# Substitutions in a minibinder against a Xanthomonadales cytoplasmic protein

A tyrosine one residue from the end of the target chain marked one edge of the binding site, which also took in a loop rich in aspartate. The target was a cytoplasmic protein from Xanthomonadales, possibly a single domain of it, and the binder was a helical protein of 92 residues. All structures and outcomes were computed, and none was confirmed by experiment.

Target sequence: MTQVQTRMSRTSELSFNRQALASSQIAVCVYCLKEFQPSRITEWVDEGSGGETALCPFCDIDAVAGFNGEVDSAWVADEHRKQLEYK

Starting binder: DELANHPRLFKKLGPMIRKLKMFIRYYRKVKKGEKPSISASKMKMSKLEYEKMMRMLDDNREDFIQLLGSKEDYEELRNMLRNMYEEQLKAQ

The predicted pose of the binder on its target:
């Protein structure tokens, strides 16, 4: 199946995303909000049977999502709010 | 050693656990004598973030002791977070 095509949007979840990020045009960390080329990702965590998850090269938090075309800034802002919630 | 997969704990705590997971990965590398992926100065915490992470550790003490492997490792992690936050305040 081709990627979701709404405004060339998100290619990945925040976890288990090594394959999706490898084919994405841009990466965004929803924790620190930096946008960067996926090739900047040098560290991955093995989360067991689920595969590998990117660490943000700037803040080291596993909150990176991929996009093709324009970044969906509304989705990014919403995910950012969620990263700060506890109870 | 990778972070232990602890589904109950991670499901319970939601997205905020990701920052605490980053500190746990840092702690484990330092304990093994390995170079951490980022420097301590890049591991900044707002007051709110610090308080929430400390509350997560306190509220889920037994689960984090199990995840970290011992009571001693749990206390060392708590001390590391506190010390890093206090050093961050001094670096103004």
């Amino acid at each position: 199946m081709t990627q979701v095509q709404t405004r060339m949007s998100r290619t990945s979840e925040l976890s288990f995303n090594r394959q999706a990020l490898a084919s994405s045009q841009i990466a965004v960390c929803v924790y620190c909000l930096k946008e960067f080329q996926p090739s900047r990702i040098t560290e991955w965590v093995d989360e067991g049977s689920g595969g590998e998850t990117a660490l943000c090269p700037f803040c080291d938090i596993d909150a990176v999502a991929g996009f093709n075309g324009e970044v969906d800034s509304a989705w990014v802002a919403d995910e950012h709010r969620k990263q700060l919630e506890y109870k | 050693d990778e972070l232990a997969n602890h589904p109950r704990l991670f499901k319970k705590l939601g997205p905020m656990i990701r920052k605490l997971k980053m500190f746990i990965r840092y702690y484990r590398k330092v304990k093994k004598g390995e170079k951490p992926s980022i420097s301590a100065s890049k591991m900044k915490m707002s007051k709110l973030e610090y308080e929430k992470m400390m509350r997560m550790l306190d509220d889920n003490r037994e689960d984090f002791i199990q995840l970290l492997g011992s009571k001693e490792d749990y206390e060392e992690l708590r001390n590391m977070l506190r010390n890093m936050y206090e050093e961050q305040l001094k670096a103004q």

Each mutant carried two binder substitutions and was compared with the working design, the best so far, which was initially the starting binder.

## M22Y and K52M

Binder M22, in helix 2, lay against target D60 and I61. K52, in helix 3, touched target Y86 and hydrogen-bonded to the backbone of target L84. The mutant came out far behind in the prediction. The tyrosine met only D60, while the methionine touched target E85 and Y86 without the hydrogen bond. Either poorer packing or the lost bond could have been responsible.

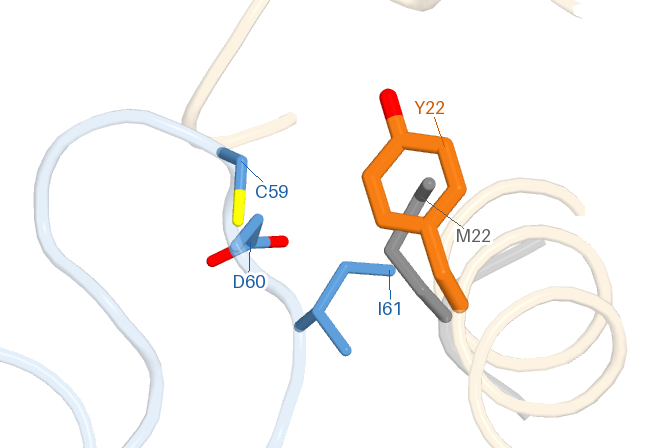
M22Y beside target C59, D60 and I61, with the old side chain gray, the new one orange and target residues blue. The close-ups each come from a single predicted structure, whose polar contacts are dashed; the text goes by what most predictions agree on, which may be fewer bonds.

## K21E and D59Y

Binder K21 formed a salt bridge with target D62, and binder D59, in helix 3, hydrogen-bonded to target Y86. The prediction put this mutant far behind, with no reliable placement on the target. Glutamate may have been repelled by D62, though the bulky tyrosine could also have disrupted the Y86 contact.

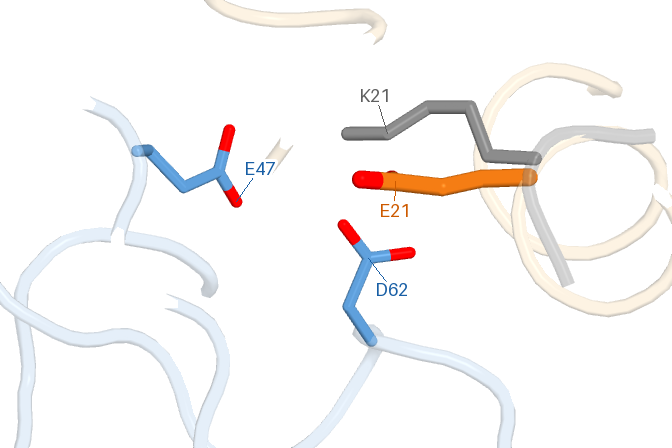
K21E, overlaid on the earlier pose, with target E47 and D62.

## R18L and K29H

Binder R18, in helix 2, rested on target L14, D62 and A63 and hydrogen-bonded to the D62 backbone and to Q83. Binder K29 paired with target E43. The mutant fell far behind, and its modelled position was uncertain. Leucine cannot make arginine's side-chain hydrogen bonds and histidine is mostly uncharged, so both may have cost polar contacts.

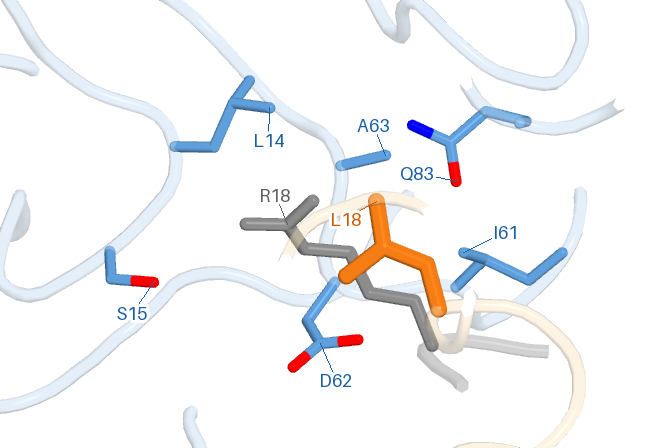
R18L among target L14, D62, A63 and Q83.

## R18M and E49K

Methionine replaced binder R18 at target D62 and Q83, and lysine replaced E49, a helix 3 residue hydrogen-bonded to target Y31. This pair also finished far behind, without a trustworthy pose. Methionine offered length but no charge, and lysine could not accept a hydrogen bond as glutamate could. Their effects were not separable.

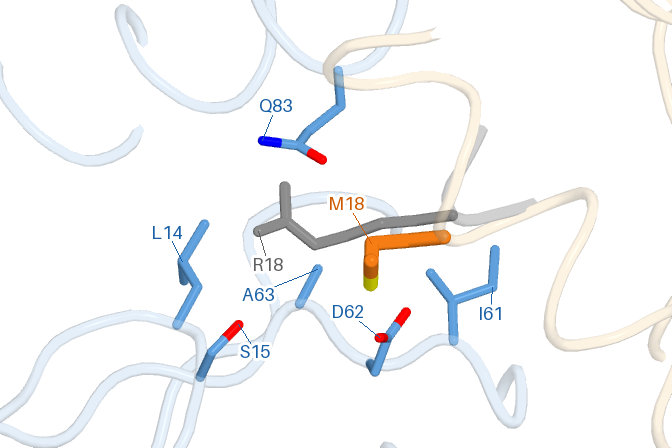
R18M, overlaid on the earlier pose, with target L14, D62 and Q83.

## K21E and R25Y

Binder K21 again gave up its pairing with target D62. R25, a helical turn away, had lain on target V45 and L55 and hydrogen-bonded to the D60 backbone. The result was far behind the working design, and no convincing complex emerged. Removing two positive charges and adding a negative one probably suited this acidic surface poorly.

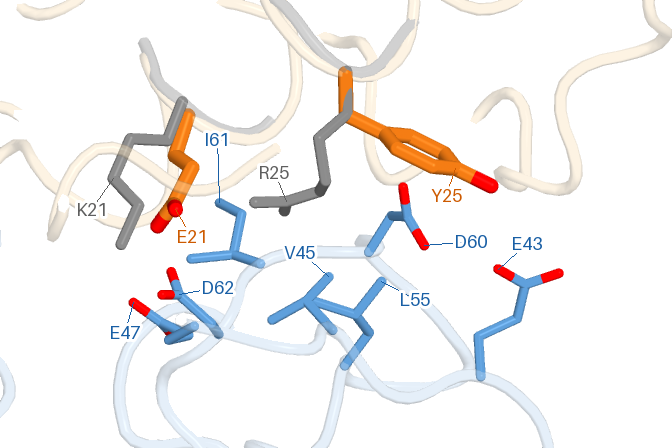
R25Y and K21E, overlaid on the earlier pose, with target V45, L55, D60 and D62.

## E2A and R18G

Binder E2, near the N-terminus, had no stable contact, whereas R18 bonded to target D62 and Q83. The mutant came out behind. Alanine grazed target D46, and glycine only brushed target I61, D62 and Q83. Losing the arginine's bonds was the likelier cause, although why this mutant suffered less than the other R18 mutants was unclear.

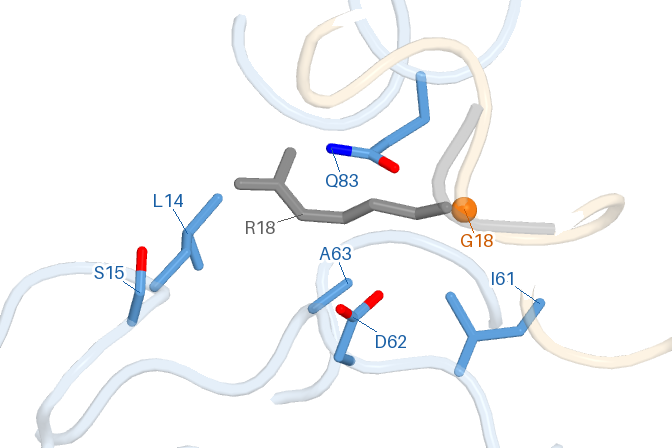
R18G near target I61, D62 and Q83.

## I38V and D59S

Binder I38, in a loop, sat on target C59 and D60, and binder D59 bonded to target Y86. Shortening both left the mutant far behind in the prediction. Valine reached only D60, serine held no lasting contact, and binder R18 lost its bond to target Q83. The smaller side chains seemed unable to span their gaps.

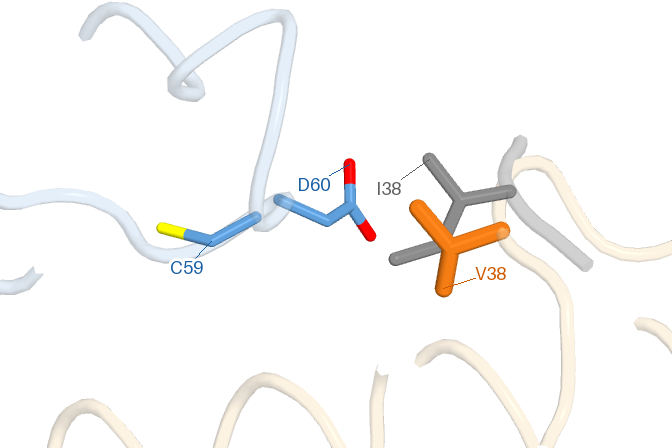
I38V beside target C59 and D60.

## D1Q and P15L

Binder D1 made no persistent contact, while P15, early in helix 2, touched target K82 and Q83. The mutant came out ahead in the prediction and became the working design. Glutamine stayed free of the target, and leucine kept the proline's partners.

Nearby, binder M16 gained a backbone-to-backbone hydrogen bond with target Q83, and binder K19 bonded to target Y31. Binder R18 exchanged its bond to target Q83 for one to target S15. Leucine, with a backbone NH and more freedom than proline, may have let this segment settle, but D1Q could also have contributed.

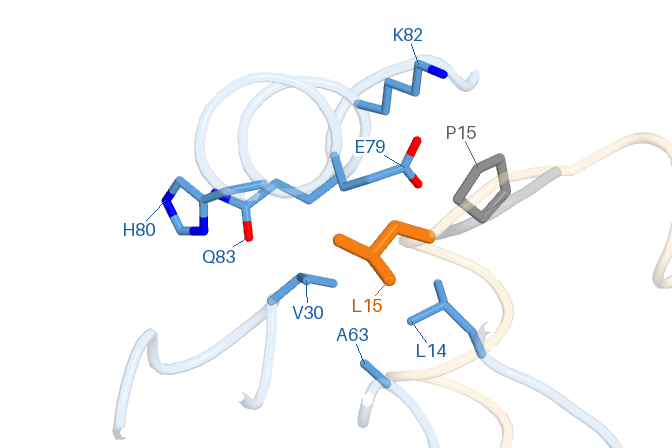
P15L with target V30, H80, K82 and Q83.

## R25V and L48M

Binder R25 touched target L55 and bonded to the target D60 backbone, while L48, in helix 3, grazed target L84. Against the new working design, the mutant landed far behind and could not be placed with confidence. Valine, short and nonpolar, probably could not replace the arginine's reach or hydrogen bond.

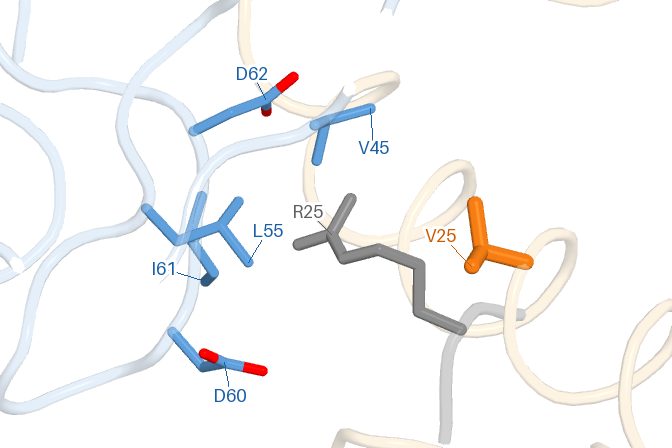
R25V with target V45, L55 and D60.

## K19G and D59P

Binder K19, in helix 2, lay along target Y31 and I61 and bonded to Y31, while binder D59 bonded to target Y86. The prediction left this pair far behind, with no dependable pose. Both bonding side chains were gone, and glycine and proline also tend to destabilize helices.

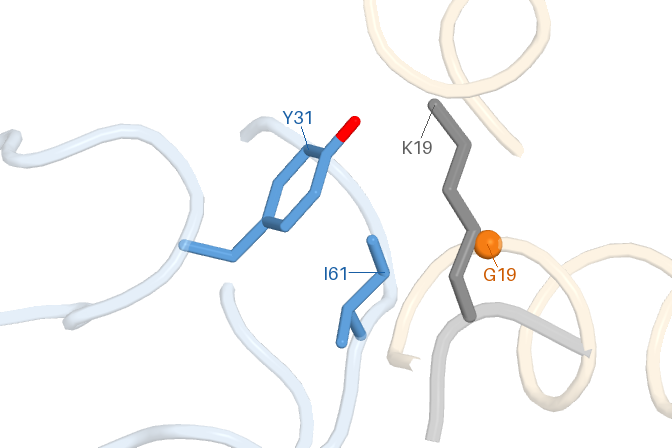
K19G, overlaid on the earlier pose, with target Y31 and I61.

## R18L and K52M

Binder R18 now formed a salt bridge with target D62 and hydrogen bonds to its backbone and to target S15. Binder K52 rested on target Y86. The mutant trailed by a wide margin. Leucine touched target I61, D62, A63 and Q83, and methionine touched L84 and Y86, but the new bonds from binder M16 and K19 disappeared. Nonpolar packing apparently did not compensate for the lost polar contacts.

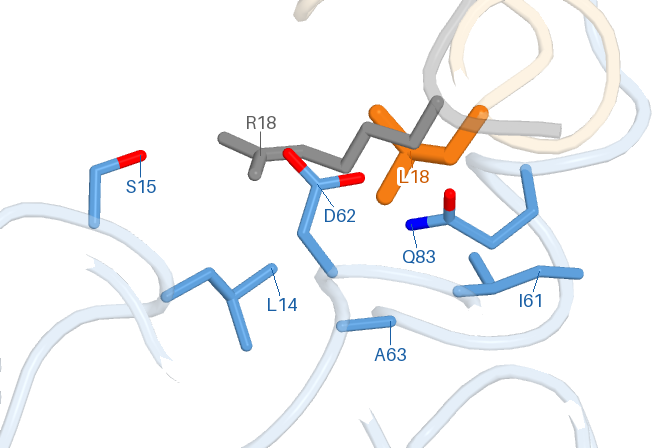
R18L with target S15, I61, D62, A63 and Q83.

## L15N and R18L

Binder L15 lay against target K82 and Q83, and R18 bonded to target S15 and D62. Replacing both put the mutant far behind, with its placement in doubt. A polar residue may have suited position 15 poorly, but R18L had already featured in large losses and might have been sufficient.

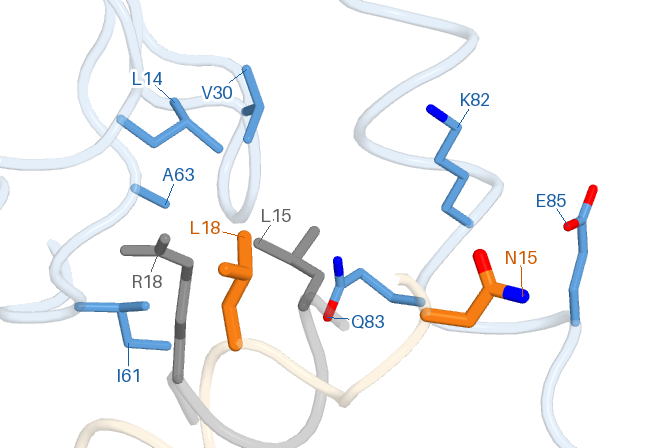
R18L and L15N with target L14, I61, K82 and Q83.

## M16I and L48N

Binder M16 touched target Q83 and L84 and shared a backbone hydrogen bond with Q83. Binder L48 made only glancing contact with L84. The prediction placed the mutant ahead, and it became the working design. Isoleucine kept the backbone bond and lay against target Y86, asparagine still grazed L84, and binder R25 regained target V45. The branched side chain may have fitted the tyrosine ring well, though neither substitution was tested alone.

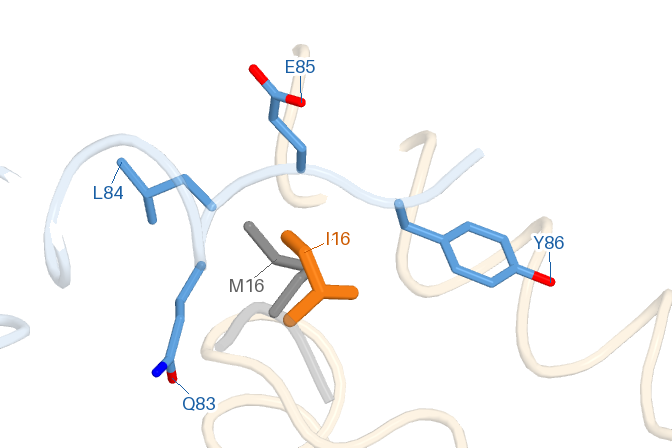
M16I with target Q83, L84 and Y86.

## K11S and N48E

Binder K11, in helix 1, had no regular partner, and N48 just reached target L84. The mutant came out about level and was not kept. Neither new residue held a contact, suggesting that both positions were peripheral.

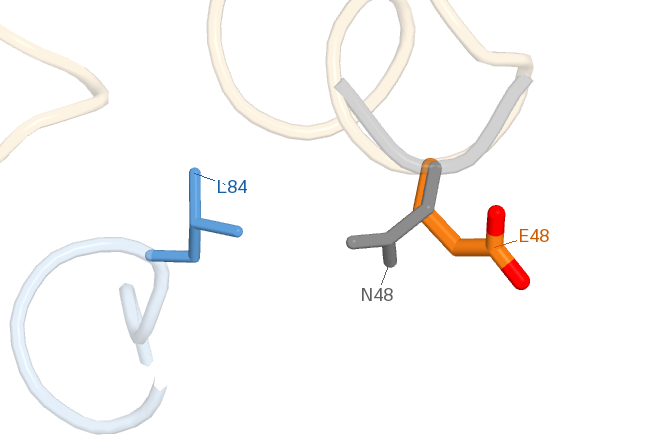
N48E near target L84.

## K19R and Y26K

Binder K19 bonded to target Y31 and lay on Y31 and I61, while Y26, in helix 2, had no stable contact. The mutant ended far behind. Arginine kept the lysine's contacts and K26 gained a salt bridge with target D60, but binder S37 lost its bond to target E43 and binder E49 no longer packed against Y31. The bulkier arginine or the missing tyrosine may have disturbed these neighbours.

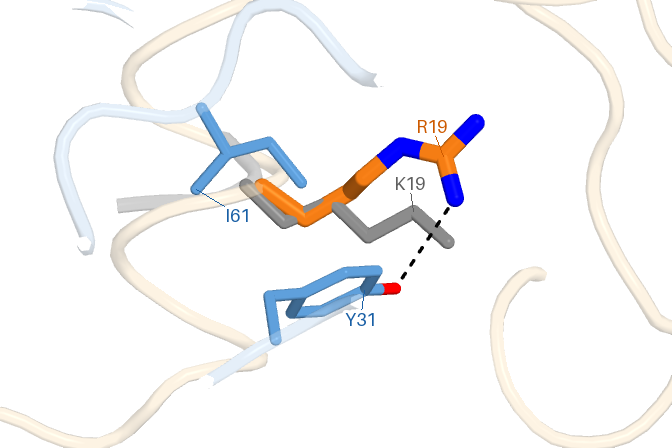
K19R with target Y31 and I61.

## K19R and M43V

The same substitution beside target Y31 and I61 was paired with one at binder M43, a loop residue without a lasting contact. This mutant came out behind, and its pose shifted. Arginine again kept its partners and valine reached target Y31 and C59, but binder S37 lost target E43 and binder I38 lost target D60. Both K19R mutants lost the S37 bond, which cast suspicion on arginine without isolating it.

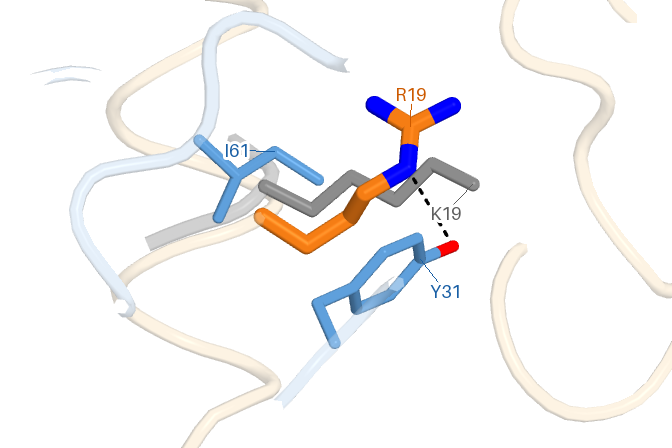
K19R beside target Y31 and I61.

## L15P and M22A

In the working design, binder L15 now nestled among target V30, Y31, H80, Q83 and L84, with a backbone hydrogen bond to Q83. Binder M22 covered target D60 and I61. The mutant finished behind in the prediction. Proline touched only target K82 and Q83 and lacked the backbone bond, alanine scarcely reached D60 and I61, and binder R18 switched from target S15 back to Q83. Reduced packing at both positions probably contributed.

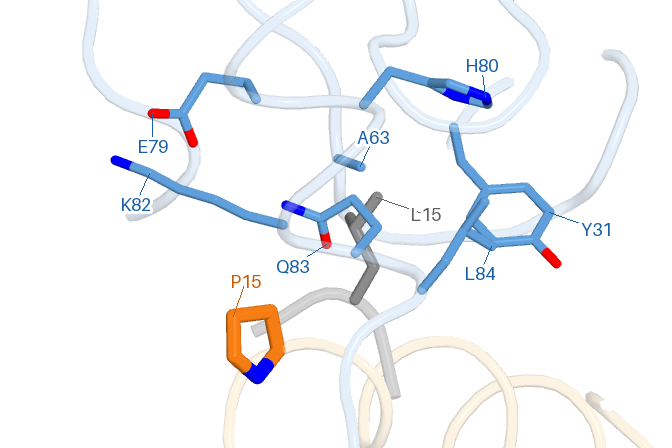
L15P with target Y31, H80, K82, Q83 and L84.

## The final design and what the target favored

The best design carried D1Q, P15L, M16I and L48N. It came out far ahead of the starting binder in the prediction, with a confidently modelled interface.

Final binder: QELANHPRLFKKLGLIIRKLKMFIRYYRKVKKGEKPSISASKMKMSKNEYEKMMRMLDDNREDFIQLLGSKEDYEELRNMLRNMYEEQLKAQ

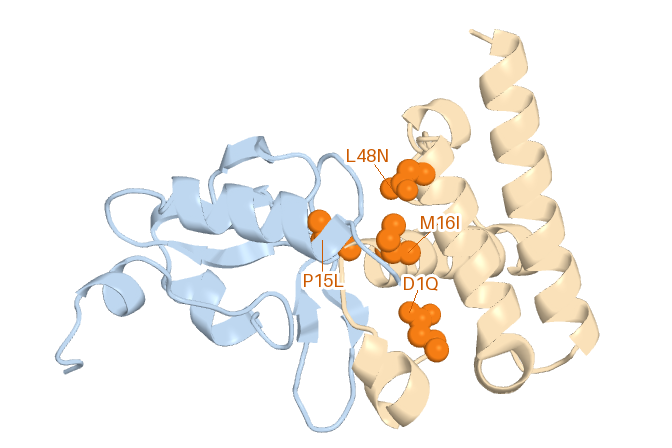
The final complex, with the target pale blue, the binder pale orange and side chains that differ from the start as orange spheres.

Because substitutions came in pairs, preferences at single positions remained inferences. The predictions favored long, positive side chains on binder helix 2: R18 at target S15 and D62, K21 at target E47 and D62, and R25 at target V45, L55 and the D60 backbone. Lysine was preferred at binder position 19, where it joined binder E49 in bonding to target Y31.

Nonpolar packing was favored alongside these charges. Binder L15 filled the space between target V30, Y31, H80 and L84, and both L15 and I16 made backbone bonds to target Q83. Binder M22 covered target D60 and I61, and I38 also met D60. Target Y86 was surrounded by binder I16, K52, R55 and M56, with a hydrogen bond from D59. Binder positions 11 and 48 appeared more tolerant.

The predictions argued against removing the charge at binder positions 18 or 25, reversing it at 21, placing proline at 15, shrinking M22 or I38, and replacing D59. They also disfavored new contacts gained at the expense of existing ones, such as the bond from binder S37 to target E43.